# Side-chain edits in a minibinder against a Variovorax OmpA family protein

A binder at this site must cover hydrophobic and aromatic side chains interspersed with glutamates, on a surface built from strands, loops and a short helix. Burying the former is generally favorable, whereas stripping water from a carboxylate is costly without a polar partner. The target is an OmpA family protein from Variovorax, possibly a single domain of it, and the binder is a helical protein of 93 residues. All structures and binding changes described here are computed, and none is confirmed by measurement.

Target sequence: MVLVDCSHFFAPHIASSTSIVLAEGALYYLKDSTELQPNDLVTLQSVACDAKATGNRVTLEGNASSDEKHPDQLSLRRAIDVKDRLIRHGVHSDQIAIAAYGVKRPTVSNELPEGRALNRVLFFSAGPVSSGECSKMIRSFPRT

Starting binder: MKIEDKSPEEIKKGKIISKFIKELIEKAKKGKNRRLLFAIIDLLLMLRAGKDKKELKKQFEKEMPELYKEYPEEIEKDKTIKEALKFLKEELK

The two are predicted to dock like this:
């Protein structure tokens, strides 16, 4: 396991708490792709550092637009790819829950090209959201 | 390719909607208030596309009361959100 030096991402300001700078956000994809932009890779390093420092749960919600091929599989691949990247950065697999919605939970209507671009998205959240909100809205992968 | 069937007023409204959409999408990329922002963006996209205003009004009235309750400060303090909601209320009367 390669350890990432997390001091580089959190040291610029005095952390007053668990330092949840990237507690939630979104990664957007080109059509039919799981490829991440360079800024997204930096974002995932920050998410990994926060998760390692805090022990917080990370939830990954993969989505696809209606004009993408095999959208159920694609949304799952997006979530698995991000999960694998977090694990390579040292996040424990038990901290990571994934869900994949294909086209079933569109962020906006798929009728328009701009909407479809917005639906090609992975949402991530980190923190003590072990409340029922994640259980109610997404299907996670418990250890059992 | 011809836009002869659109009035100058309709063209101006489309540009106003597009400006709101662009600004709101940039805010939503940062992950803050995304439920509120995407609800507004969805309505704006469909309104610009000419979707049935009666159906958009039903969607607005179904979704927005909870969002007003959940994000009162964001709606009151953010100029873009406030103006977009005012625009939607007026267009969906």
């Amino acid at each position: 396991m390669v350890l990432v030096d997390c001091s580089h991402f959190f040291a610029p300001h005095i952390a007053s708490s668990t330092s949840i700078v990237l507690a939630e956000g979104a990664l957007y994809y080109l059509k039919d792709s799981t490829e991440l932009q360079p800024n997204d890779l930096v974002t995932l390093q920050s998410v990994a550092c926060d998760a390692k420092a805090t022990g917080n749960r990370v939830t990954l919600e993969g989505n696809a637009s209606s004009d993408e091929k095999h959208p159920d599989q694609l949304s799952l691949r997006r979530a698995i790819d991000v999960k694998d990247r977090l694990i390579r950065h040292g996040v424990h697999s038990d901290q990571i829950a994934i869900a994949a919605y294909g086209v079933k939970r569109p962020t906006v209507s798929n009728e328009l090209p701009e909407g479809r671009a917005l639906n090609r998205v992975l949402f991530f959240s980190a923190g003590p959201v072990s409340s029922g909100e994640c259980s109610k809205m997404i299907r996670s992968f418990p250890r059992t | 390719m011809k836009i002869e069937d659109k009035s100058p007023e309709e063209i101006k409204k489309g540009k106003i909607i597009s400006k709101f959409i662009k600004e709101l999408i940039e805010k939503a990329k940062k992950g803050k208030n995304r439920r509120l922002l995407f609800a507004i963006i969805d309505l704006l996209l469909m309104l610009r596309a000419g979707k049935d205003k009666k159906e958009l009004k039903k969607q607005f009235e179904k979704e927005m009361p909870e969002l007003y309750k959940e994000y009162p400060e964001e709606i009151e303090k953010d100029k873009t959100i406030k103006e977009a909601l005012k625009f939607l209320k007026e267009e969906l009367k």

Initially, the binder's second helix supplies most contacts, running from R34 near target E24 to A49 against target L112. Every edit is to the binder. Each round modifies the reference, meaning the best design so far, and is compared with it.

## Round 1: F38→R

In the presence of F38→R, predicted binding appears greatly diminished. In the second helix, F38 rests against target T107, V108, L118 and F123, while the arginine variant has no reliable placement. This largely nonpolar patch probably accommodates a charged group poorly. The edit is discarded.

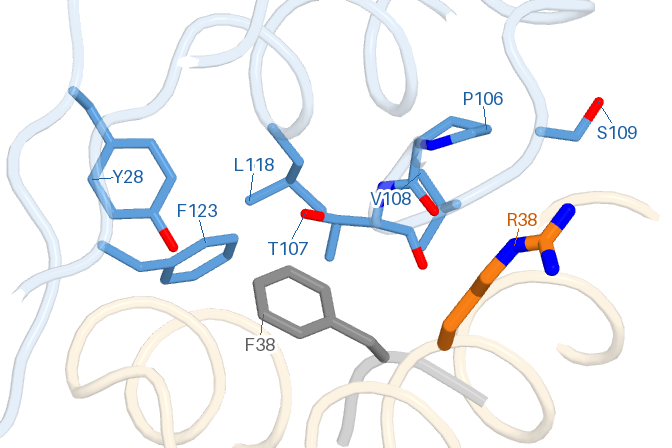
F38→R near target T107, V108, L118 and F123, with the old side chain gray, the new one orange and target residues blue. Throughout, dashed lines are the polar contacts of just the one model drawn; the text follows the consensus of the predictions, so the two can differ.

## Round 2: E4→K and K29→Y

Think of E4→K with K29→Y as neutral for predicted binding. Loop position 4 makes no lasting target contact with either charge. At loop position 29, tyrosine leans on target Y28 as lysine does, plausibly an even exchange. Binder D42 also gains packing with target S109. Neither edit is kept.

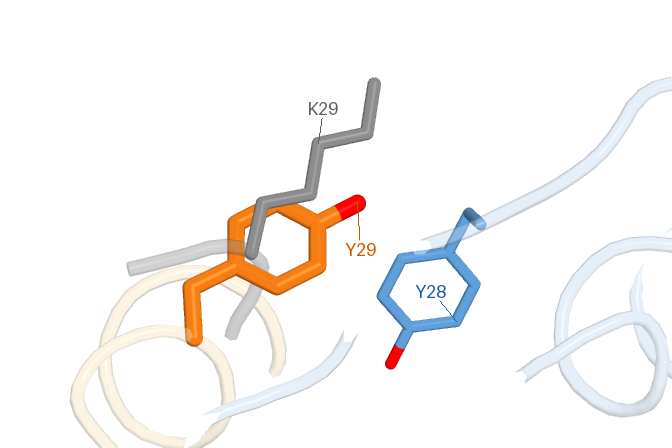
K29→Y beside target Y28.

## Round 3: K29→Y

For K29→Y alone, computed binding remains about level with the reference. Y29 still meets target Y28, but the binder shifts. Its R34 reaches target G25, R35 reaches M137, and E63 pairs with R139, while F38 leaves target F123. These changes may offset one another, and the reference stands.

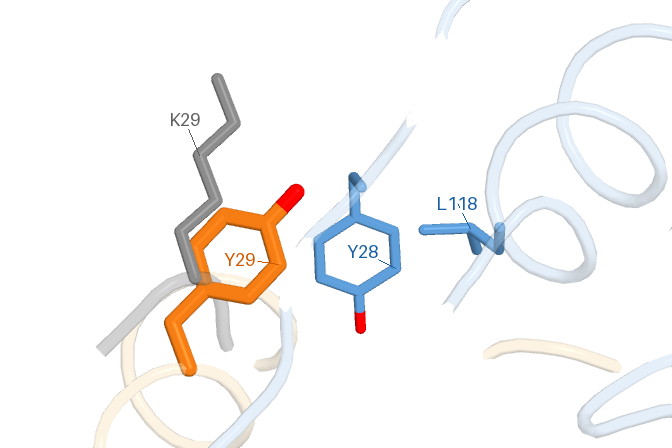
K29→Y with target Y28 and L118.

## Round 4: D42→N

Modeling suggests that, upon D42→N, the binder loses affinity. Both side chains at this second-helix position touch target V108 and hydrogen-bond to the S109 backbone. As the pose shifts, binder L45 moves from target E114 to V108, and K51 gains packing with target E111. A neutral amide may accept the backbone hydrogen bond less strongly than a carboxylate does. D42 stays.

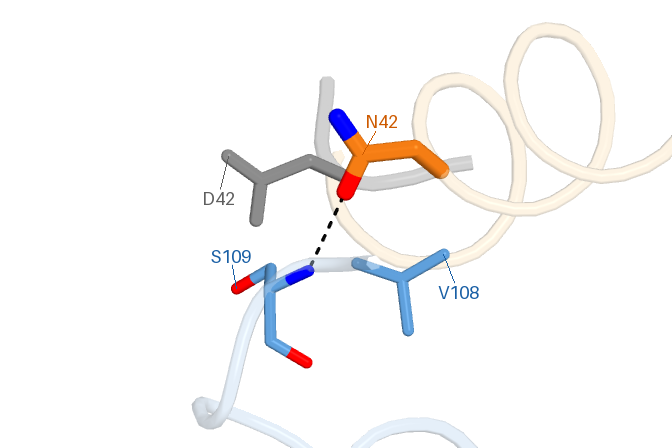
D42→N beside target V108 and S109.

## Round 5: D42→N and L45→R

The D42→N, L45→R variant is expected to lose much of its affinity. L45, one helical turn beyond D42, lies against target E114. Arginine could in principle pair with that glutamate, yet no dependable complex emerges. The loss exceeds that of D42→N alone, suggesting that the longer, charged side chain fits badly here. Both edits are dropped.

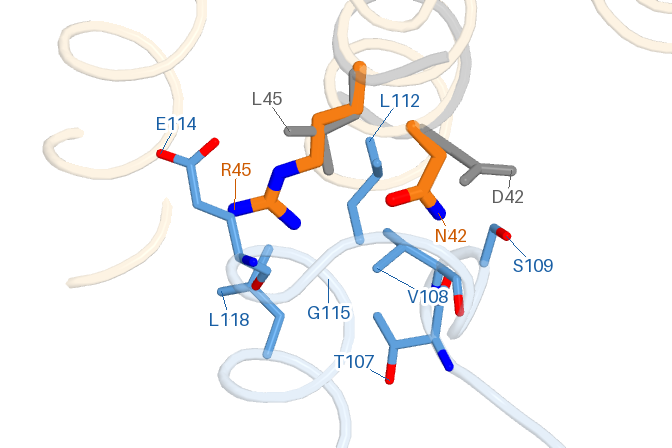
L45→R and D42→N near target V108, S109 and E114, with the variant laid onto the earlier design's pose.

## Round 6: K29→L, R34→N and R48→F

With K29→L, R34→N and R48→F, modeled binding appears sharply diminished. In the reference, K29 touches target Y28, R34 pairs with E24 and lies on F123, and R48 pairs with E114. The variant's position is unresolved. Removing two salt bridges is a likely cause, though the edits cannot be separated. None is retained.

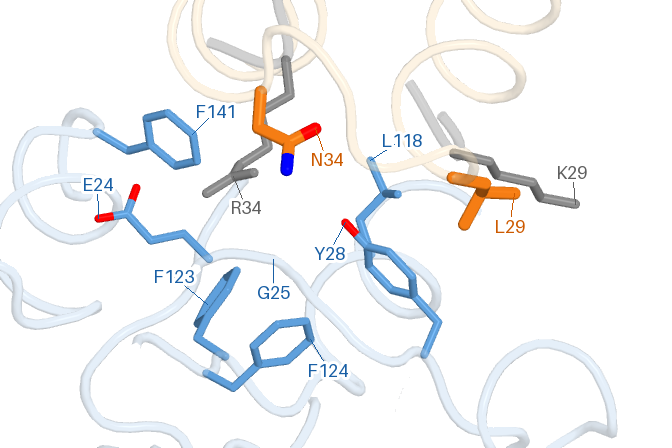
K29→L and R34→N near target E24, Y28 and F123.

## Round 7: A28→L, A49→P and K51→R

Think of A28→L, A49→P and K51→R together as a major downgrade to predicted binding. Binder A28 grazes target Y28, A49 meets L112, and loop residue K51 pairs with E111. The variant has no well-defined bound arrangement. Proline may distort the end of the second helix, but its effect is not isolated. The set is discarded.

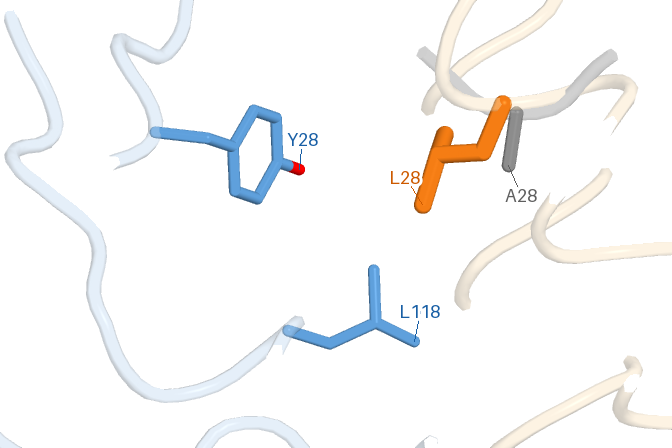
A28→L near target Y28 and L118.

## Round 8: F38→L, D42→P and L45→F

For F38→L, D42→P and L45→F, computed binding deteriorates severely. The edits alter successive turns of the helix face that covers target V108, S109 and E114, and the variant cannot be placed with confidence. A smaller side chain at 38, a helix-breaking proline and extra bulk at 45 could each contribute. The reference is unchanged.

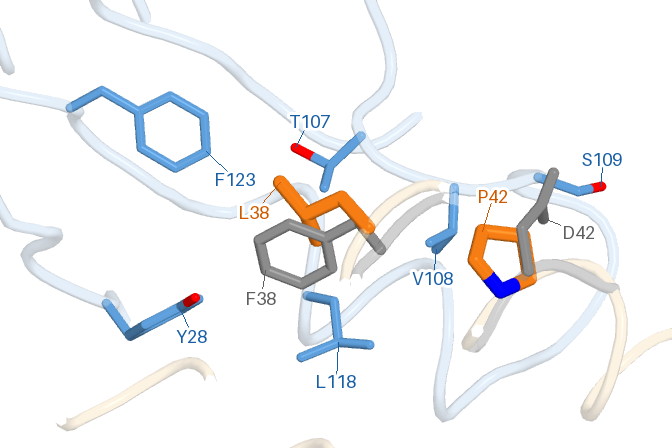
F38→L and D42→P near target V108, S109 and F123, with the variant laid onto the earlier design's pose.

## Round 9: I41→A

Modeling suggests that I41→A costs the binder a large part of its affinity. I41, in the second helix, only brushes target L118, yet the alanine variant has no reliable pose. So light a contact does not explain the result. Isoleucine may instead support neighboring side chains or the binder's fold, and it stays.

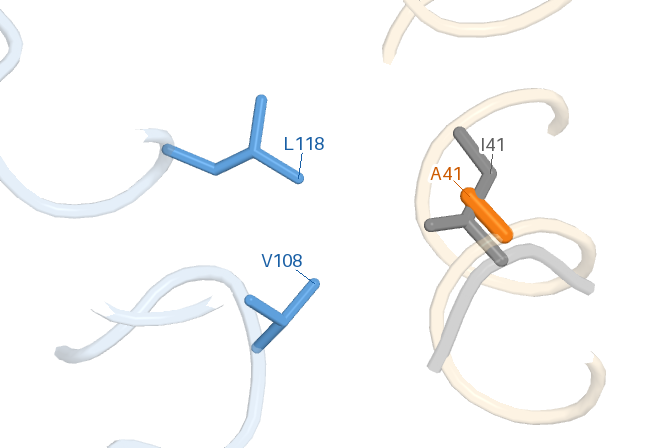
I41→A near target V108 and L118.

## Round 10: F38→D

The F38→D variant is predicted to lose affinity. The binder adopts a different pose, in which D38 touches target S109 in place of the phenylalanine's nonpolar patch. The loss is milder than with arginine, but both charges fare worse than the ring, consistent with a preference for hydrophobic bulk. F38 stays.

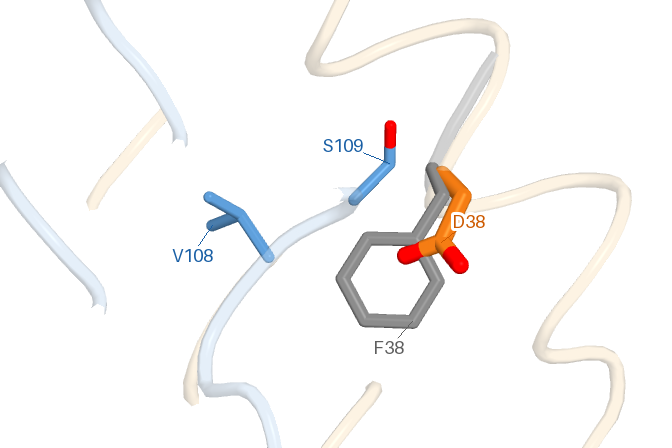
F38→D near target V108 and S109, with the old binder laid onto the new pose.

## Round 11: R34→K and D42→N

In the presence of R34→K and D42→N, computed binding appears diminished. K34 merely skims target G25 and A26, giving up arginine's E24 salt bridge and F123 packing, while N42 keeps its contacts. In the shifted pose, binder F38 leaves target V108, and L45 exchanges E114 for V108 and L112. Since D42→N alone is also unfavorable, lysine's share is uncertain. Both edits are dropped.

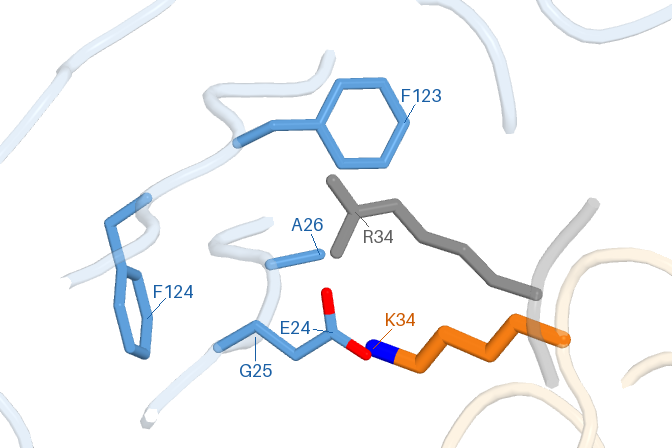
R34→K near target E24, G25, A26 and F123.

## Round 12: R48→E

Think of R48→E as a steep downgrade to predicted binding. R48, late in the second helix, forms a salt bridge with target E114, and the variant finds no dependable placement. Reversing the charge probably turns that attraction into repulsion. R48 stays.

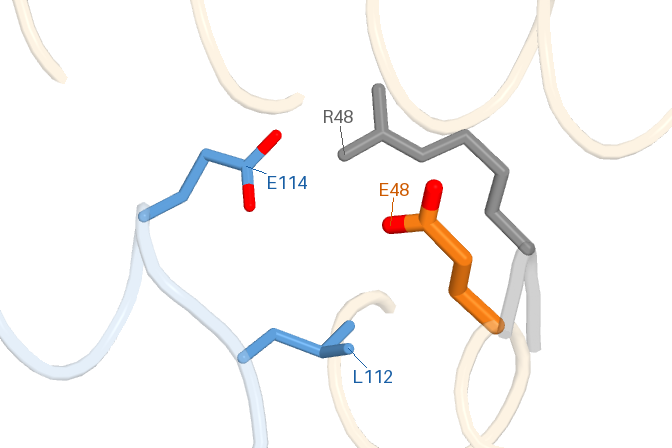
R48→E near target L112 and E114.

## Round 13: D42→N, M46→G and L67→F

For D42→N, M46→G and L67→F, modeled binding falls far below the reference. M46 lightly touches target S109 and L112, and L67, in the third helix, has no persistent target contact. The bound geometry becomes uncertain. Beyond the cost of D42→N, glycine may loosen the second helix or phenylalanine may crowd the fold. None is kept.

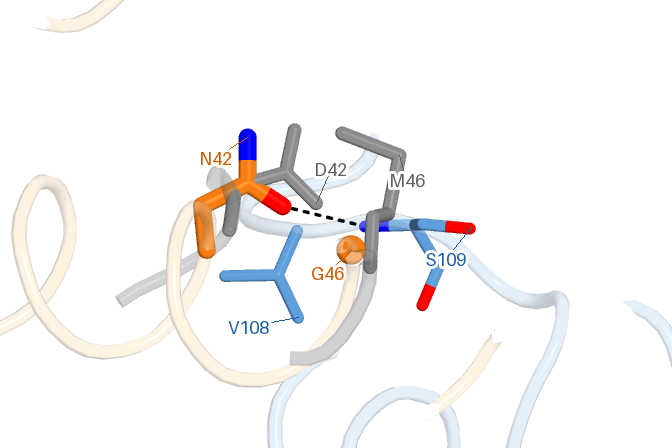
D42→N and M46→G near target V108 and S109.

## Round 14: K30→R and L45→R

Modeling suggests that, upon K30→R and L45→R, the binder loses affinity heavily. Loop residue K30 grazes target E24, and L45 lies against E114. No credible pose results. The echo of round 5 casts suspicion on arginine at 45, although neither round tests it alone. Both edits are discarded.

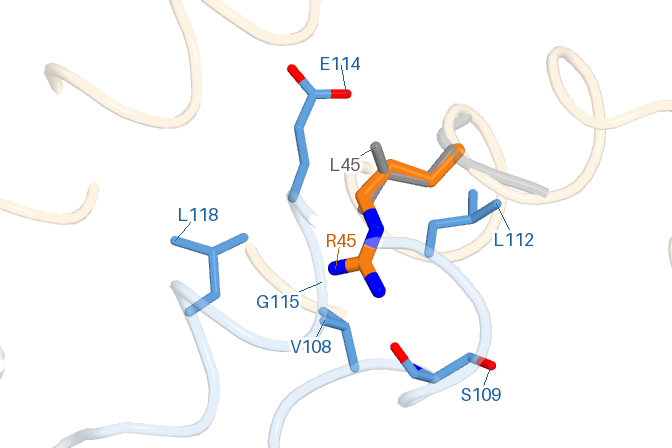
L45→R near target L112, E114 and L118, with the variant laid onto the earlier design's pose.

## Round 15: M46→H and E70→D

The M46→H, E70→D variant is expected to gain affinity. Where methionine only brushes target S109 and L112, H46 hydrogen-bonds to E111 and packs against L112. An imidazole ring offers both a donor and a flat face, which suits these neighbors. Position 70, in the third helix, has no lasting target contact before or after, so histidine is the likelier contributor, though untested alone. Both edits enter the reference.

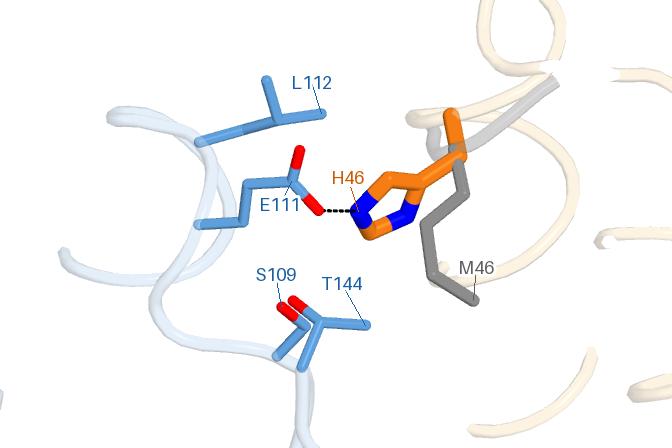
M46→H near target S109, E111 and L112.

## Round 16: I25→L

In the presence of I25→L, predicted binding appears enhanced. Both residues pack against target L118 from the first helix, so the contacts do not explain the gain. Leucine's branching may fit better, or its greater helix propensity may help. The edit is carried forward.

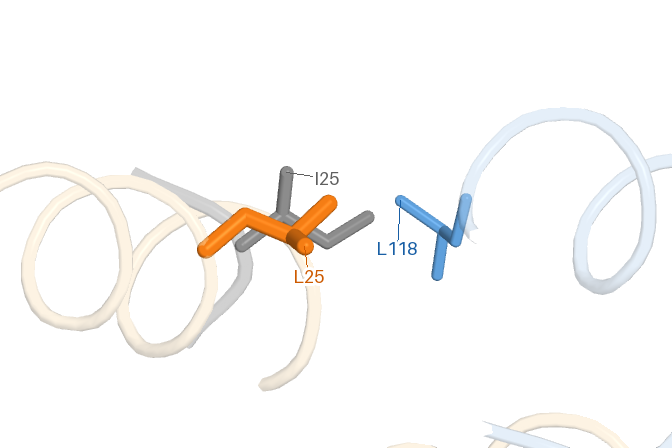
I25→L beside target L118.

## Round 17: A28→P, K29→Y and Q59→R

Think of A28→P, K29→Y and Q59→R together as an upgrade to predicted binding. Position 29 leaves target Y28, and its new ring lies on G25, A26 and F123. With the pose shifted, the backbone of binder K30 hydrogen-bonds to target E24, and R34 pairs with target E61. Neither loop position 28 nor third-helix position 59 makes sustained target contact.

K29→Y is neutral in rounds 2 and 3, so any benefit from it seems to depend on context, perhaps on proline shaping the loop. All three edits join the reference.

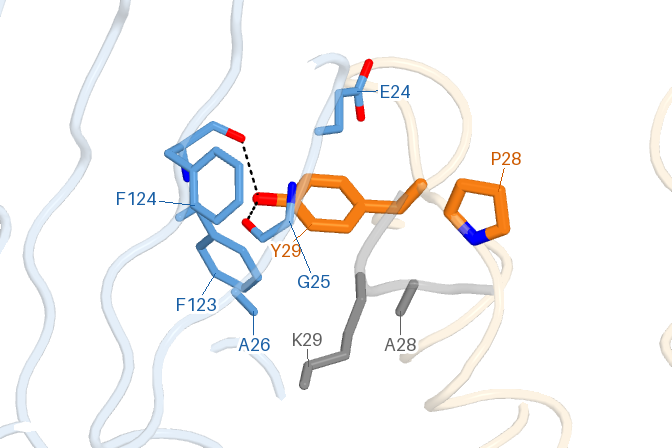
K29→Y and A28→P near target E24, G25, A26 and F123, with the old binder laid onto the new pose.

## Round 18: G31→D, L45→N and R48→H

For G31→D, L45→N and R48→H, computed binding deteriorates sharply. G31, at the start of the second helix, makes a backbone hydrogen bond to target E24, while L45 and R48 engage target E114. The variant cannot be positioned reliably. Aspartate may repel E24, and the other edits probably weaken the hold on E114. The set is dropped.

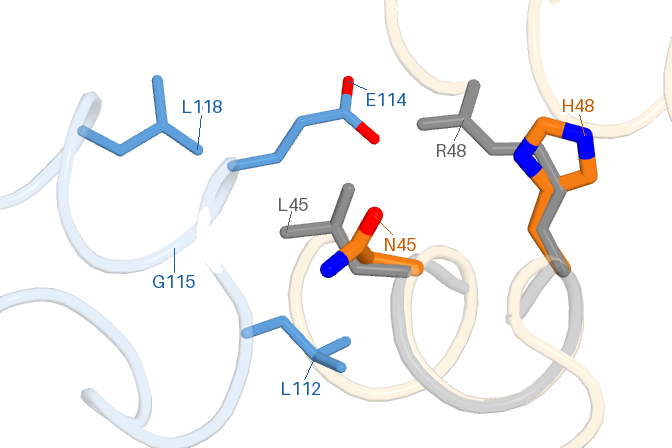
L45→N and R48→H near target L112, E114 and L118, with the variant laid onto the earlier design's pose.

## Round 19: K30→R, I41→D and A49→I

Modeling suggests a large loss of affinity upon K30→R, I41→D and A49→I. In the reference, K30 engages target E24, I41 skims L118, and A49 meets L112. No trustworthy complex emerges. Losing isoleucine at 41 is suspect given round 9, although added bulk at 49 or arginine at 30 may also matter. None is retained.

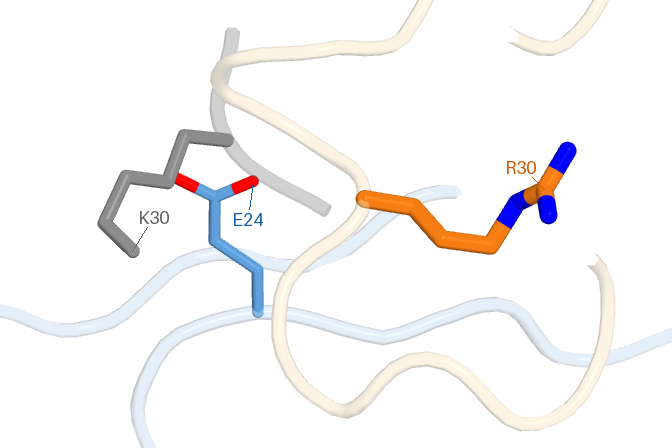
K30→R beside target E24, with the variant laid onto the earlier design's pose.

## The resulting design

The best design is the round 17 variant, carrying I25→L, A28→P, K29→Y, M46→H, Q59→R and E70→D. Its interface is modeled with confidence, and its predicted binding is far better than that of the starting design.

Final binder: MKIEDKSPEEIKKGKIISKFIKELLEKPYKGKNRRLLFAIIDLLLHLRAGKDKKELKKRFEKEMPELYKDYPEEIEKDKTIKEALKFLKEELK

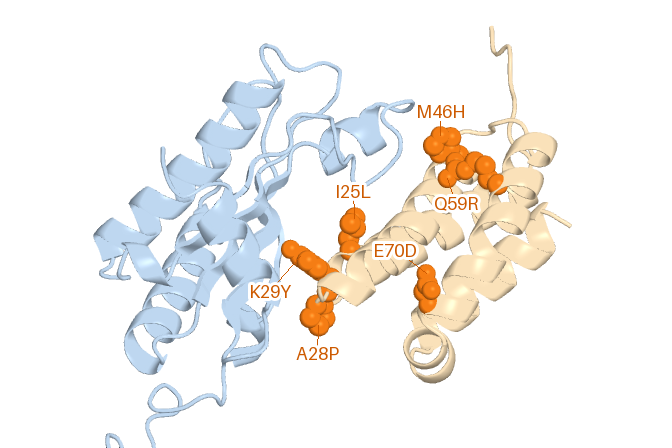
The final complex, with the target pale blue, the binder pale orange and side chains that differ from the start as orange spheres.

## What this target wants from a binder

The predictions favor a hydrophobic center on the binder: an aromatic F38 against target T107, V108 and F123, leucine at 25 against L118, and I41 retained despite its light contact. Nonpolar L45 and A49 continue this face over target E114 and L112.

Around that center, the favored design supplies polar partners. Binder R34 pairs with target E61, R48 with E114, and K51 with E111. H46 also hydrogen-bonds to E111, D42 to the target's S109 backbone, and the backbones of K30 and G31 to target E24. Y29 covers target G25, A26 and F123, but accompanies a gain only in the later design containing P28 and R59.

Single edits argue against charge at 38, truncation at 41, an amide at 42 and an acid at 48. Combined edits suggest, less firmly, avoiding arginine at 45 and proline within the second helix.